Student: The target is the ribonuclease P protein component from Candidatus Woesebacteria: MTLGRQFTLKKTTEFKEVIKNGKKLNSDSFIFYYLKSADQSNSRFGFIISKKVSNKASLRNRSKRAMSEAVRRIAFTIENPVDCVFVAKSDIIKKYTSDLIHETESIFEKAKLVSK

The starting nanobody, numbered sequentially, is: QVQLVESGGGVVQPGRSLRLSCAASGSISDLFSMGWYRQAPGKQRELVASINTFNDDTNYADSVKGRFTISRDNSKNTMYLQMNSLKPEDTAVYYCYAELLLIGGGGRDGDTDYWGQGTQVTVSS

Modelled complex:
Amino acid sequence: MTLGRQFTLKKTTEFKEVIKNGKKLNSDSFIFYYLKSADQSNSRFGFIISKKVSNKASLRNRSKRAMSEAVRRIAFTIENPVDCVFVAKSDIIKKYTSDLIHETESIFEKAKLVSK
Amino acid sequence: QVQLVESGGGVVQPGRSLRLSCAASGSISDLFSMGWYRQAPGKQRELVASINTFNDDTNYADSVKGRFTISRDNSKNTMYLQMNSLKPEDTAVYYCYAELLLIGGGGRDGDTDYWGQGTQVTVSS
Repeated sequence: MTLGRQFTLKKTTEFKEVIKNGKKLNSDSFIFYYLKSADQSNSRFGFIISKKVSNKASLRNRSKRAMSEAVRRIAFTIENPVDCVFVAKSDIIKKYTSDLIHETESIFEKAKLVSK
Repeated sequence: QVQLVESGGGVVQPGRSLRLSCAASGSISDLFSMGWYRQAPGKQRELVASINTFNDDTNYADSVKGRFTISRDNSKNTMYLQMNSLKPEDTAVYYCYAELLLIGGGGRDGDTDYWGQGTQVTVSS
């Protein structure tokens, strides 16, 4: 269960734009970057899970899928399209999807991406 | 492939300074972070400092905060480590390190890490 391709960031230049020019918020499992783009047809999401988080690709892929599912479940609450990047912290390996849903809900509220 | 070339190591007295350089070349368009690790004899390799190449955010080991500064020259793809107030405990081989951003990695382990050959730093009276 993952985001459709139209909702994903695909190129390094897209990730760089969000990280360089976007706003930054911290959470327990990730750093959250977000940026309104000139191209606002829909929100797009990217996930960075480096080898520093885990050397095992299976664990990195599991965490990426869990984050993607968490975002998929709550992305409809975003009022205006934004580009977002999640940079994983080491704690993400131990998290369940339900934990990540809660963290993502909280971070969307802190970023004022959702209505009250 | 990414190639990393370190320079600037040497022998210095305690309290003095050195500046390390690391030039990156090759397939570097996806470069996400660079940094320095060090390894003293009989010890494990440890992170010293890192810099995010997208936004220049830095991170330092507690043992070097306030004494070491990492920086980057984007036009030359070169990273620097300014090491001030050197102590004998800083004696180690210093390795340049780089990490590429792996997007859509196909389900296999990405080979995202690259290492330099190392440069010796010796701090002794």

Tutor: Every structure here, and every gain, loss or tie in binding, is computed rather than measured.

Student: In the binder, F54 of CDR2 rests against the target's helical T12, F15, K16 and I19, while D111 of CDR3 grazes target K51. How does F54Q/D111T stack up against the start on predicted binding?

Tutor: Roughly level, so the start remains the running best. The pose shifts: Q54 trades target T12 and F15 for K20, and T111 meets target S50. Gains and losses may cancel.

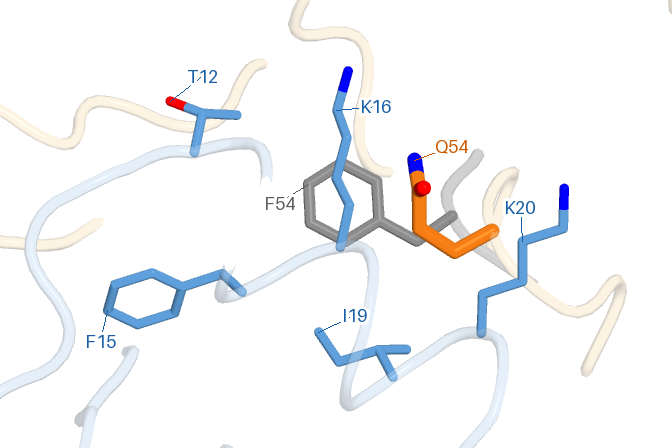
F54Q beside target T12, F15, K16, I19 and K20, with the old side chain gray, the new one orange and the target blue. Here and below, any dashes link polar atoms that lie close in one sampled model; the text follows the consensus of the predictions, so the two can differ.

Student: Binder G107, in CDR3, only brushes target N61. Does G107M sacrifice predicted binding strength?

Tutor: No, predicted strength improves, and this becomes the running best. M107 finds no lasting partner, but binder G104 and G105 gain backbone hydrogen bonds to target F47 and R60, while binder I103 leaves target K10 through T12. Replacing a flexible glycine may favor a better loop shape.

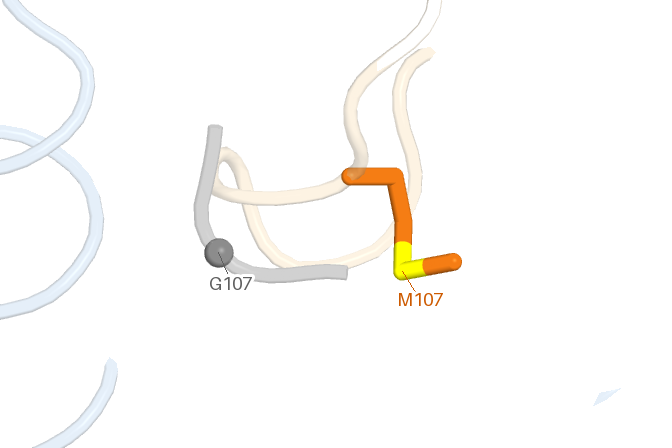
G107M, with the old binder laid onto the new pose and no target residue near enough to draw.

Student: Binder L101 touches target T12, F15 and I48. Binder L102 contacts target R60 and pairs backbones with I49. Is predicted binding diminished in L101R/L102I?

Tutor: Yes, sharply, and no reliable pose emerges. Arginine probably suits a greasy patch on a positively charged target poorly, though branching at 102 could also disturb the pairing.

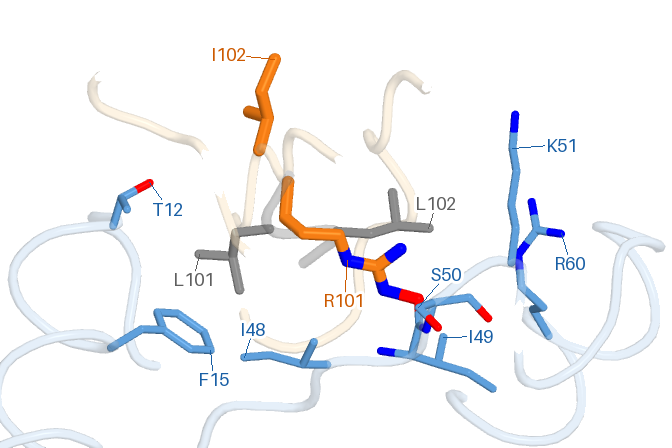
L101R/L102I near target T12, F15, I48, I49 and R60.

Student: Binder D30, in CDR1, hydrogen-bonds to target T12. How is D30Y expected to compare with the running best?

Tutor: It falls behind. Y30 leans on T12 without the hydrogen bond, and CDR3 loses its links to target F47 and R60. A small polar side chain seems to fit better here.

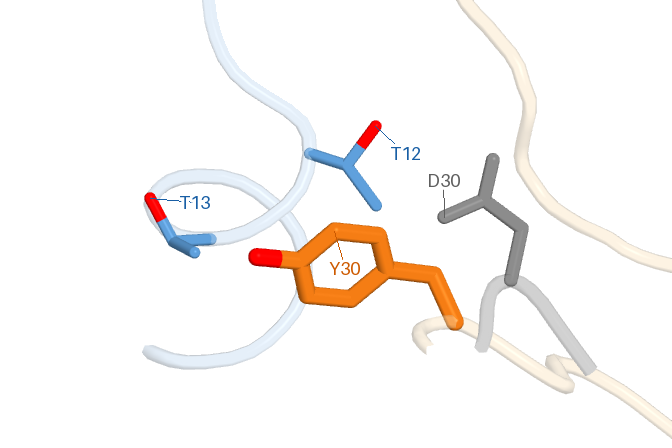
D30Y beside target T12 and T13.

Student: Binder E99, in CDR3, hydrogen-bonds to target S50. Does E99R cost binding strength in the model?

Tutor: Yes, a great deal, and the binder cannot be placed with confidence. Reversing the charge near target K51 and K52 plausibly turns attraction into repulsion.

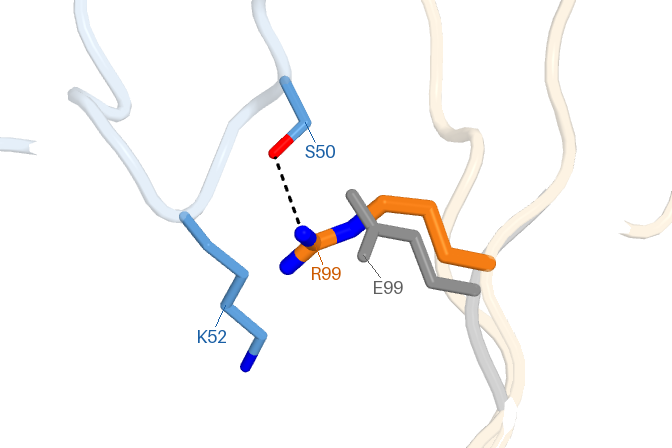
E99R near target S50 and K52.

Student: Binder L101 still touches target T12, F15 and I48, while binder R108, D109 and G110 now hold nothing consistently. Is modelled binding diminished in L101I/R108A/D109E/G110I?

Tutor: No, it is enhanced, and this is the new running best. The pose shifts, and I101 keeps only target I48. Binder A108 nestles against target F15 and I48, pairing backbones with F47 and I49. Binder I110 covers target I48 and S50, pairing with I49 and K51. Binder E109 forms salt bridges with target R60 and K64, and binder M107 now meets F47 and K64. CDR3 appears to zip along the target's strand, though no single substitution can take the credit.

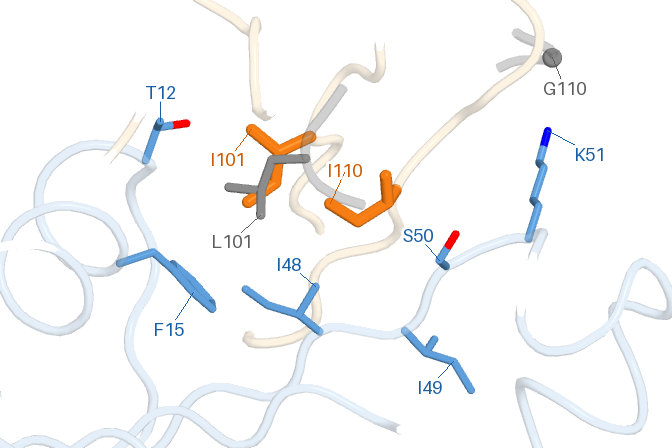
L101I and G110I with target T12, F15 and I48 through K51.

Student: Binder T53, in CDR2, skims target K16. Where does T53I stand against the running best on predicted binding?

Tutor: About level, and it is not kept. I53 also only skims K16, so this position probably contributes little.

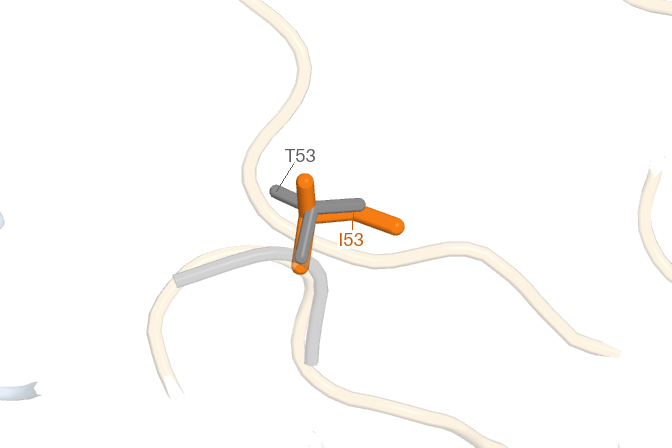
T53I, with no target residue close enough to draw.

Student: Binder I110 covers target I48 and S50 and bonds to the backbone of I49 and K51. Does I110Y sacrifice predicted strength?

Tutor: Yes, heavily. Y110 still contacts the strand, but the K51 bond disappears, as does binder T112's contact with target K52. The ring may be too bulky for close pairing.

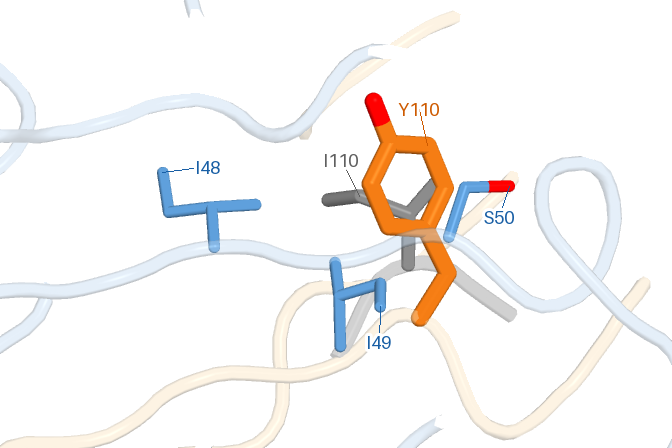
I110Y against target I48, I49 and S50.

Student: Binder E99 now forms a salt bridge with target K52, and binder I101 touches target I48. Is computed binding diminished in E99W/I101Y?

Tutor: Yes, severely, with no trustworthy pose. Losing the acid, crowding the site with two rings, or both could be responsible.

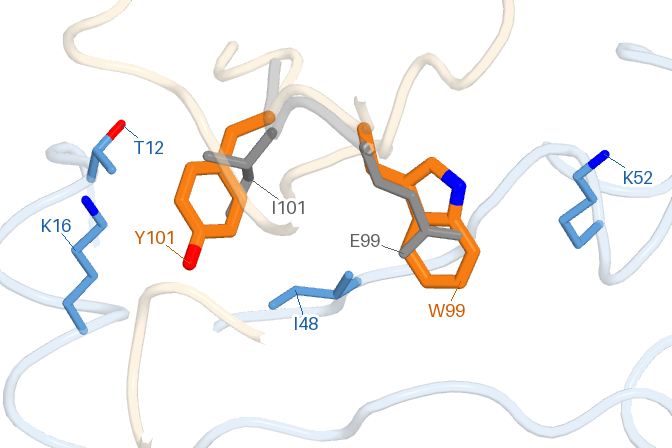
E99W/I101Y near target T12, K16, I48 and K52.

Student: Binder N55 touches target I19, I101 touches I48, and I110 lies along the strand. Binder G106 lightly brushes target T8, L9, F15 and F45 through F47. How does N55M/I101W/G106L/I110T compare on predicted binding?

Tutor: It lands far behind, without a dependable pose. Leucine may not fit glycine's narrow space, and tryptophan may crowd target I48, but the four effects cannot be separated.

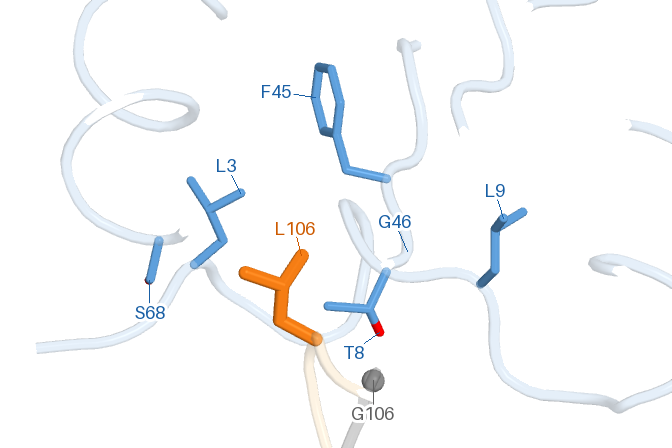
G106L among target L3, T8, L9, F45, G46 and S68.

Student: Binder F54 sits on the helix from target T12 to I19. Binder E109 touches target I49 and bridges to R60 and K64. Does F54Q/E109M give up predicted strength?

Tutor: Yes, a lot. Q54 again leaves target T12 and F15, and M109 touches I49 and K64 without either salt bridge. F54Q was tolerated earlier, but with a different partner substitution and CDR3, so either change could matter here.

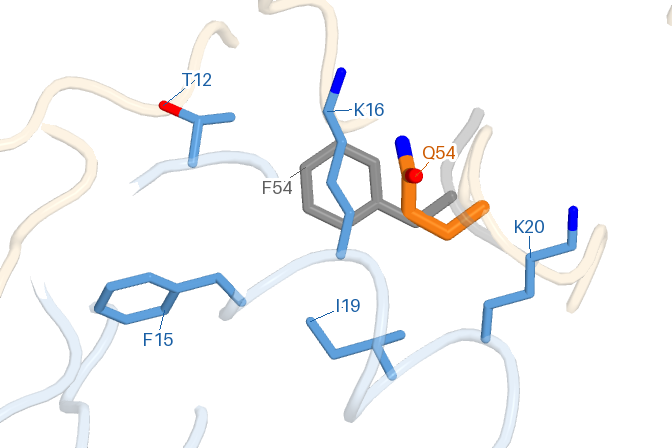
F54Q beside target T12, F15, K16, I19 and K20.

Student: Take that same helix-facing binder F54 alone. Is predicted binding diminished in F54T?

Tutor: Yes, greatly. T54 reaches target K16, I19 and K20 but misses T12 and F15, and binder N55 loses I19. New backbone bonds from CDR1 to target K16 do not compensate. With this CDR3, the ring's contact with F15 appears important.

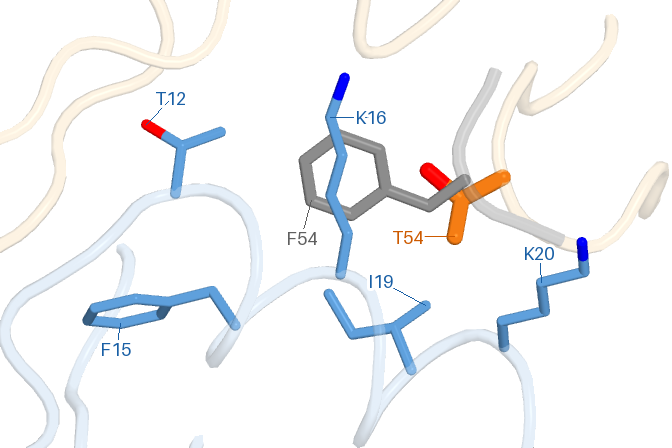
F54T beside target T12, F15, K16, I19 and K20.

Student: Binder F32, in CDR1, grazes target I19 and I48, and binder I103 rests on target K11, T12 and F15. How does F32Y/I103V stack up in the predictions?

Tutor: Ahead, so it becomes the running best. V103 keeps the same partners, Y32 adds a faint touch of target V87, and binder F54 loses target T12. These small changes do not explain the gain.

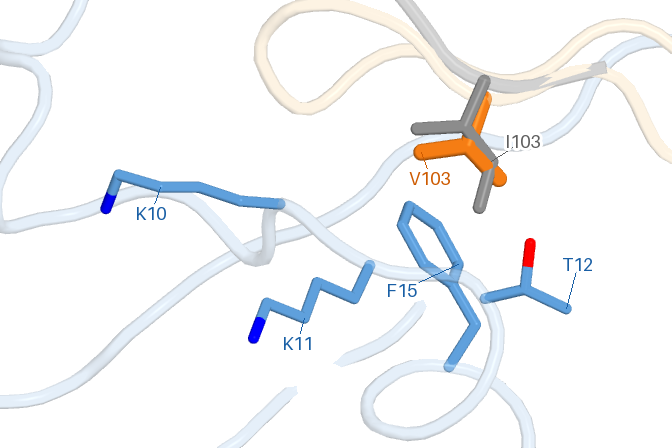
I103V beside target K10, K11, T12 and F15.

Student: Binder Y97 makes only glancing contact with target K52. Does Y97F sacrifice expected binding strength?

Tutor: No, it is expected to stay about the same, and the running best stands. F97 has no regular partner, suggesting the hydroxyl adds little.

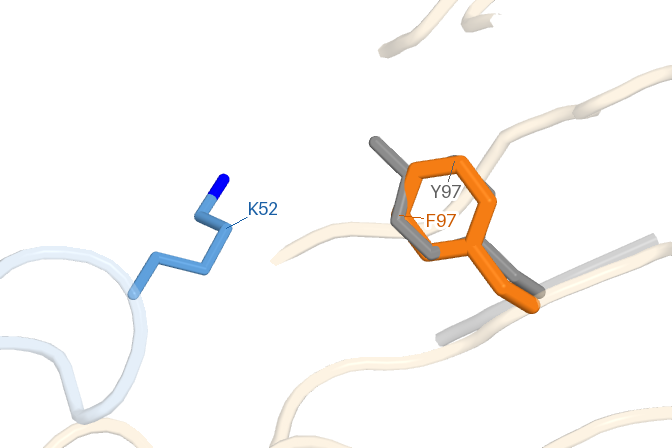
Y97F near target K52.

Student: Binder F54 touches target F15, K16 and I19. Binder G106 now pairs backbones with target L9 and F47, I110 follows the strand, and D111 bridges to target K51. Is modelled binding diminished in F54G/G106T/I110R/D111L?

Tutor: Yes, drastically. The pose shifts, G54 and T106 hardly reach the target, and R110 loses its hold. L111 moves onto target I48 and S50, without the salt bridge. Losing several anchors together probably explains the drop.

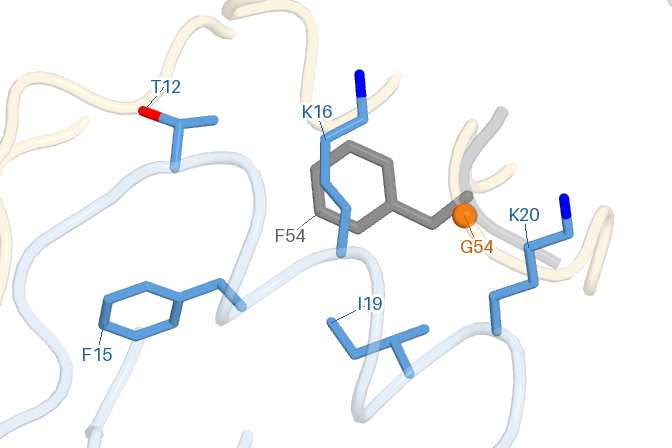
F54G beside target T12, F15, K16, I19 and K20.

Student: Binder A108 and I110 flank target I48 and share the backbone pairing from F47 to K51. How does A108V/I110S fare against the running best on predicted binding?

Tutor: It falls behind. V108 retains only target F15, and S110 only the bond to target I49. Valine may be too wide for close pairing, and serine too small to cover I48.

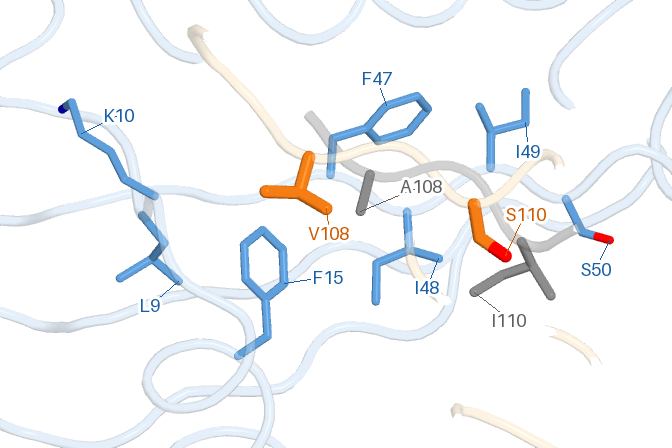
A108V/I110S near target L9, K10, F15 and F47 through S50.

Student: Which design is best overall?

Tutor: The one carrying F32Y/L101I/I103V/G107M/R108A/D109E/G110I, predicted to bind far better than the start, with a confidently modelled interface: QVQLVESGGGVVQPGRSLRLSCAASGSISDLYSMGWYRQAPGKQRELVASINTFNDDTNYADSVKGRFTISRDNSKNTMYLQMNSLKPEDTAVYYCYAELILVGGGMAEIDTDYWGQGTQVTVSS

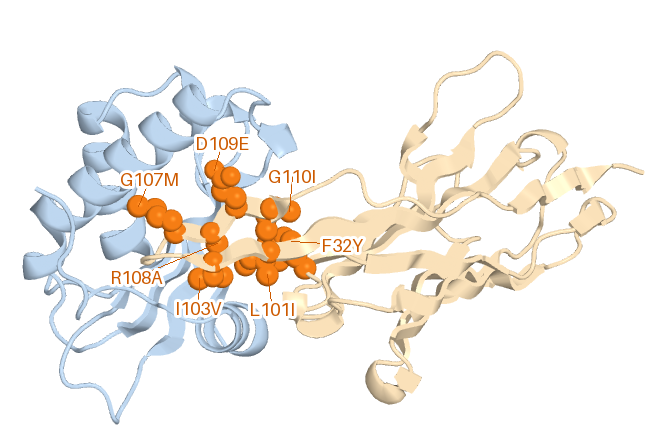
The whole final complex, with the target pale blue, the binder pale orange and side chains that differ from the start as orange spheres.

Student: What does this target want from a binder?

Tutor: The predictions favor a CDR3 whose backbone pairs along target F47 through K51, with glycine at binder 106, alanine at 108 and isoleucine at 110. They favor hydrophobic cover for target F15, I19 and I48, from a ring at binder 54 and modest aliphatic side chains at 101 and 103. Around that core, binder acids meet the target's positive charges: D57 with K24, E99 with K52, E109 with R60 and K64, and D111 with K51.

They disfavor arginine at binder 99, tyrosine at 30 or 110, and threonine at 54 in this arrangement. Variants with arginine or a ring at 101, or larger residues at 106, also fare badly, though always alongside other substitutions. Binder 53 and 97 tolerate the modest changes tried.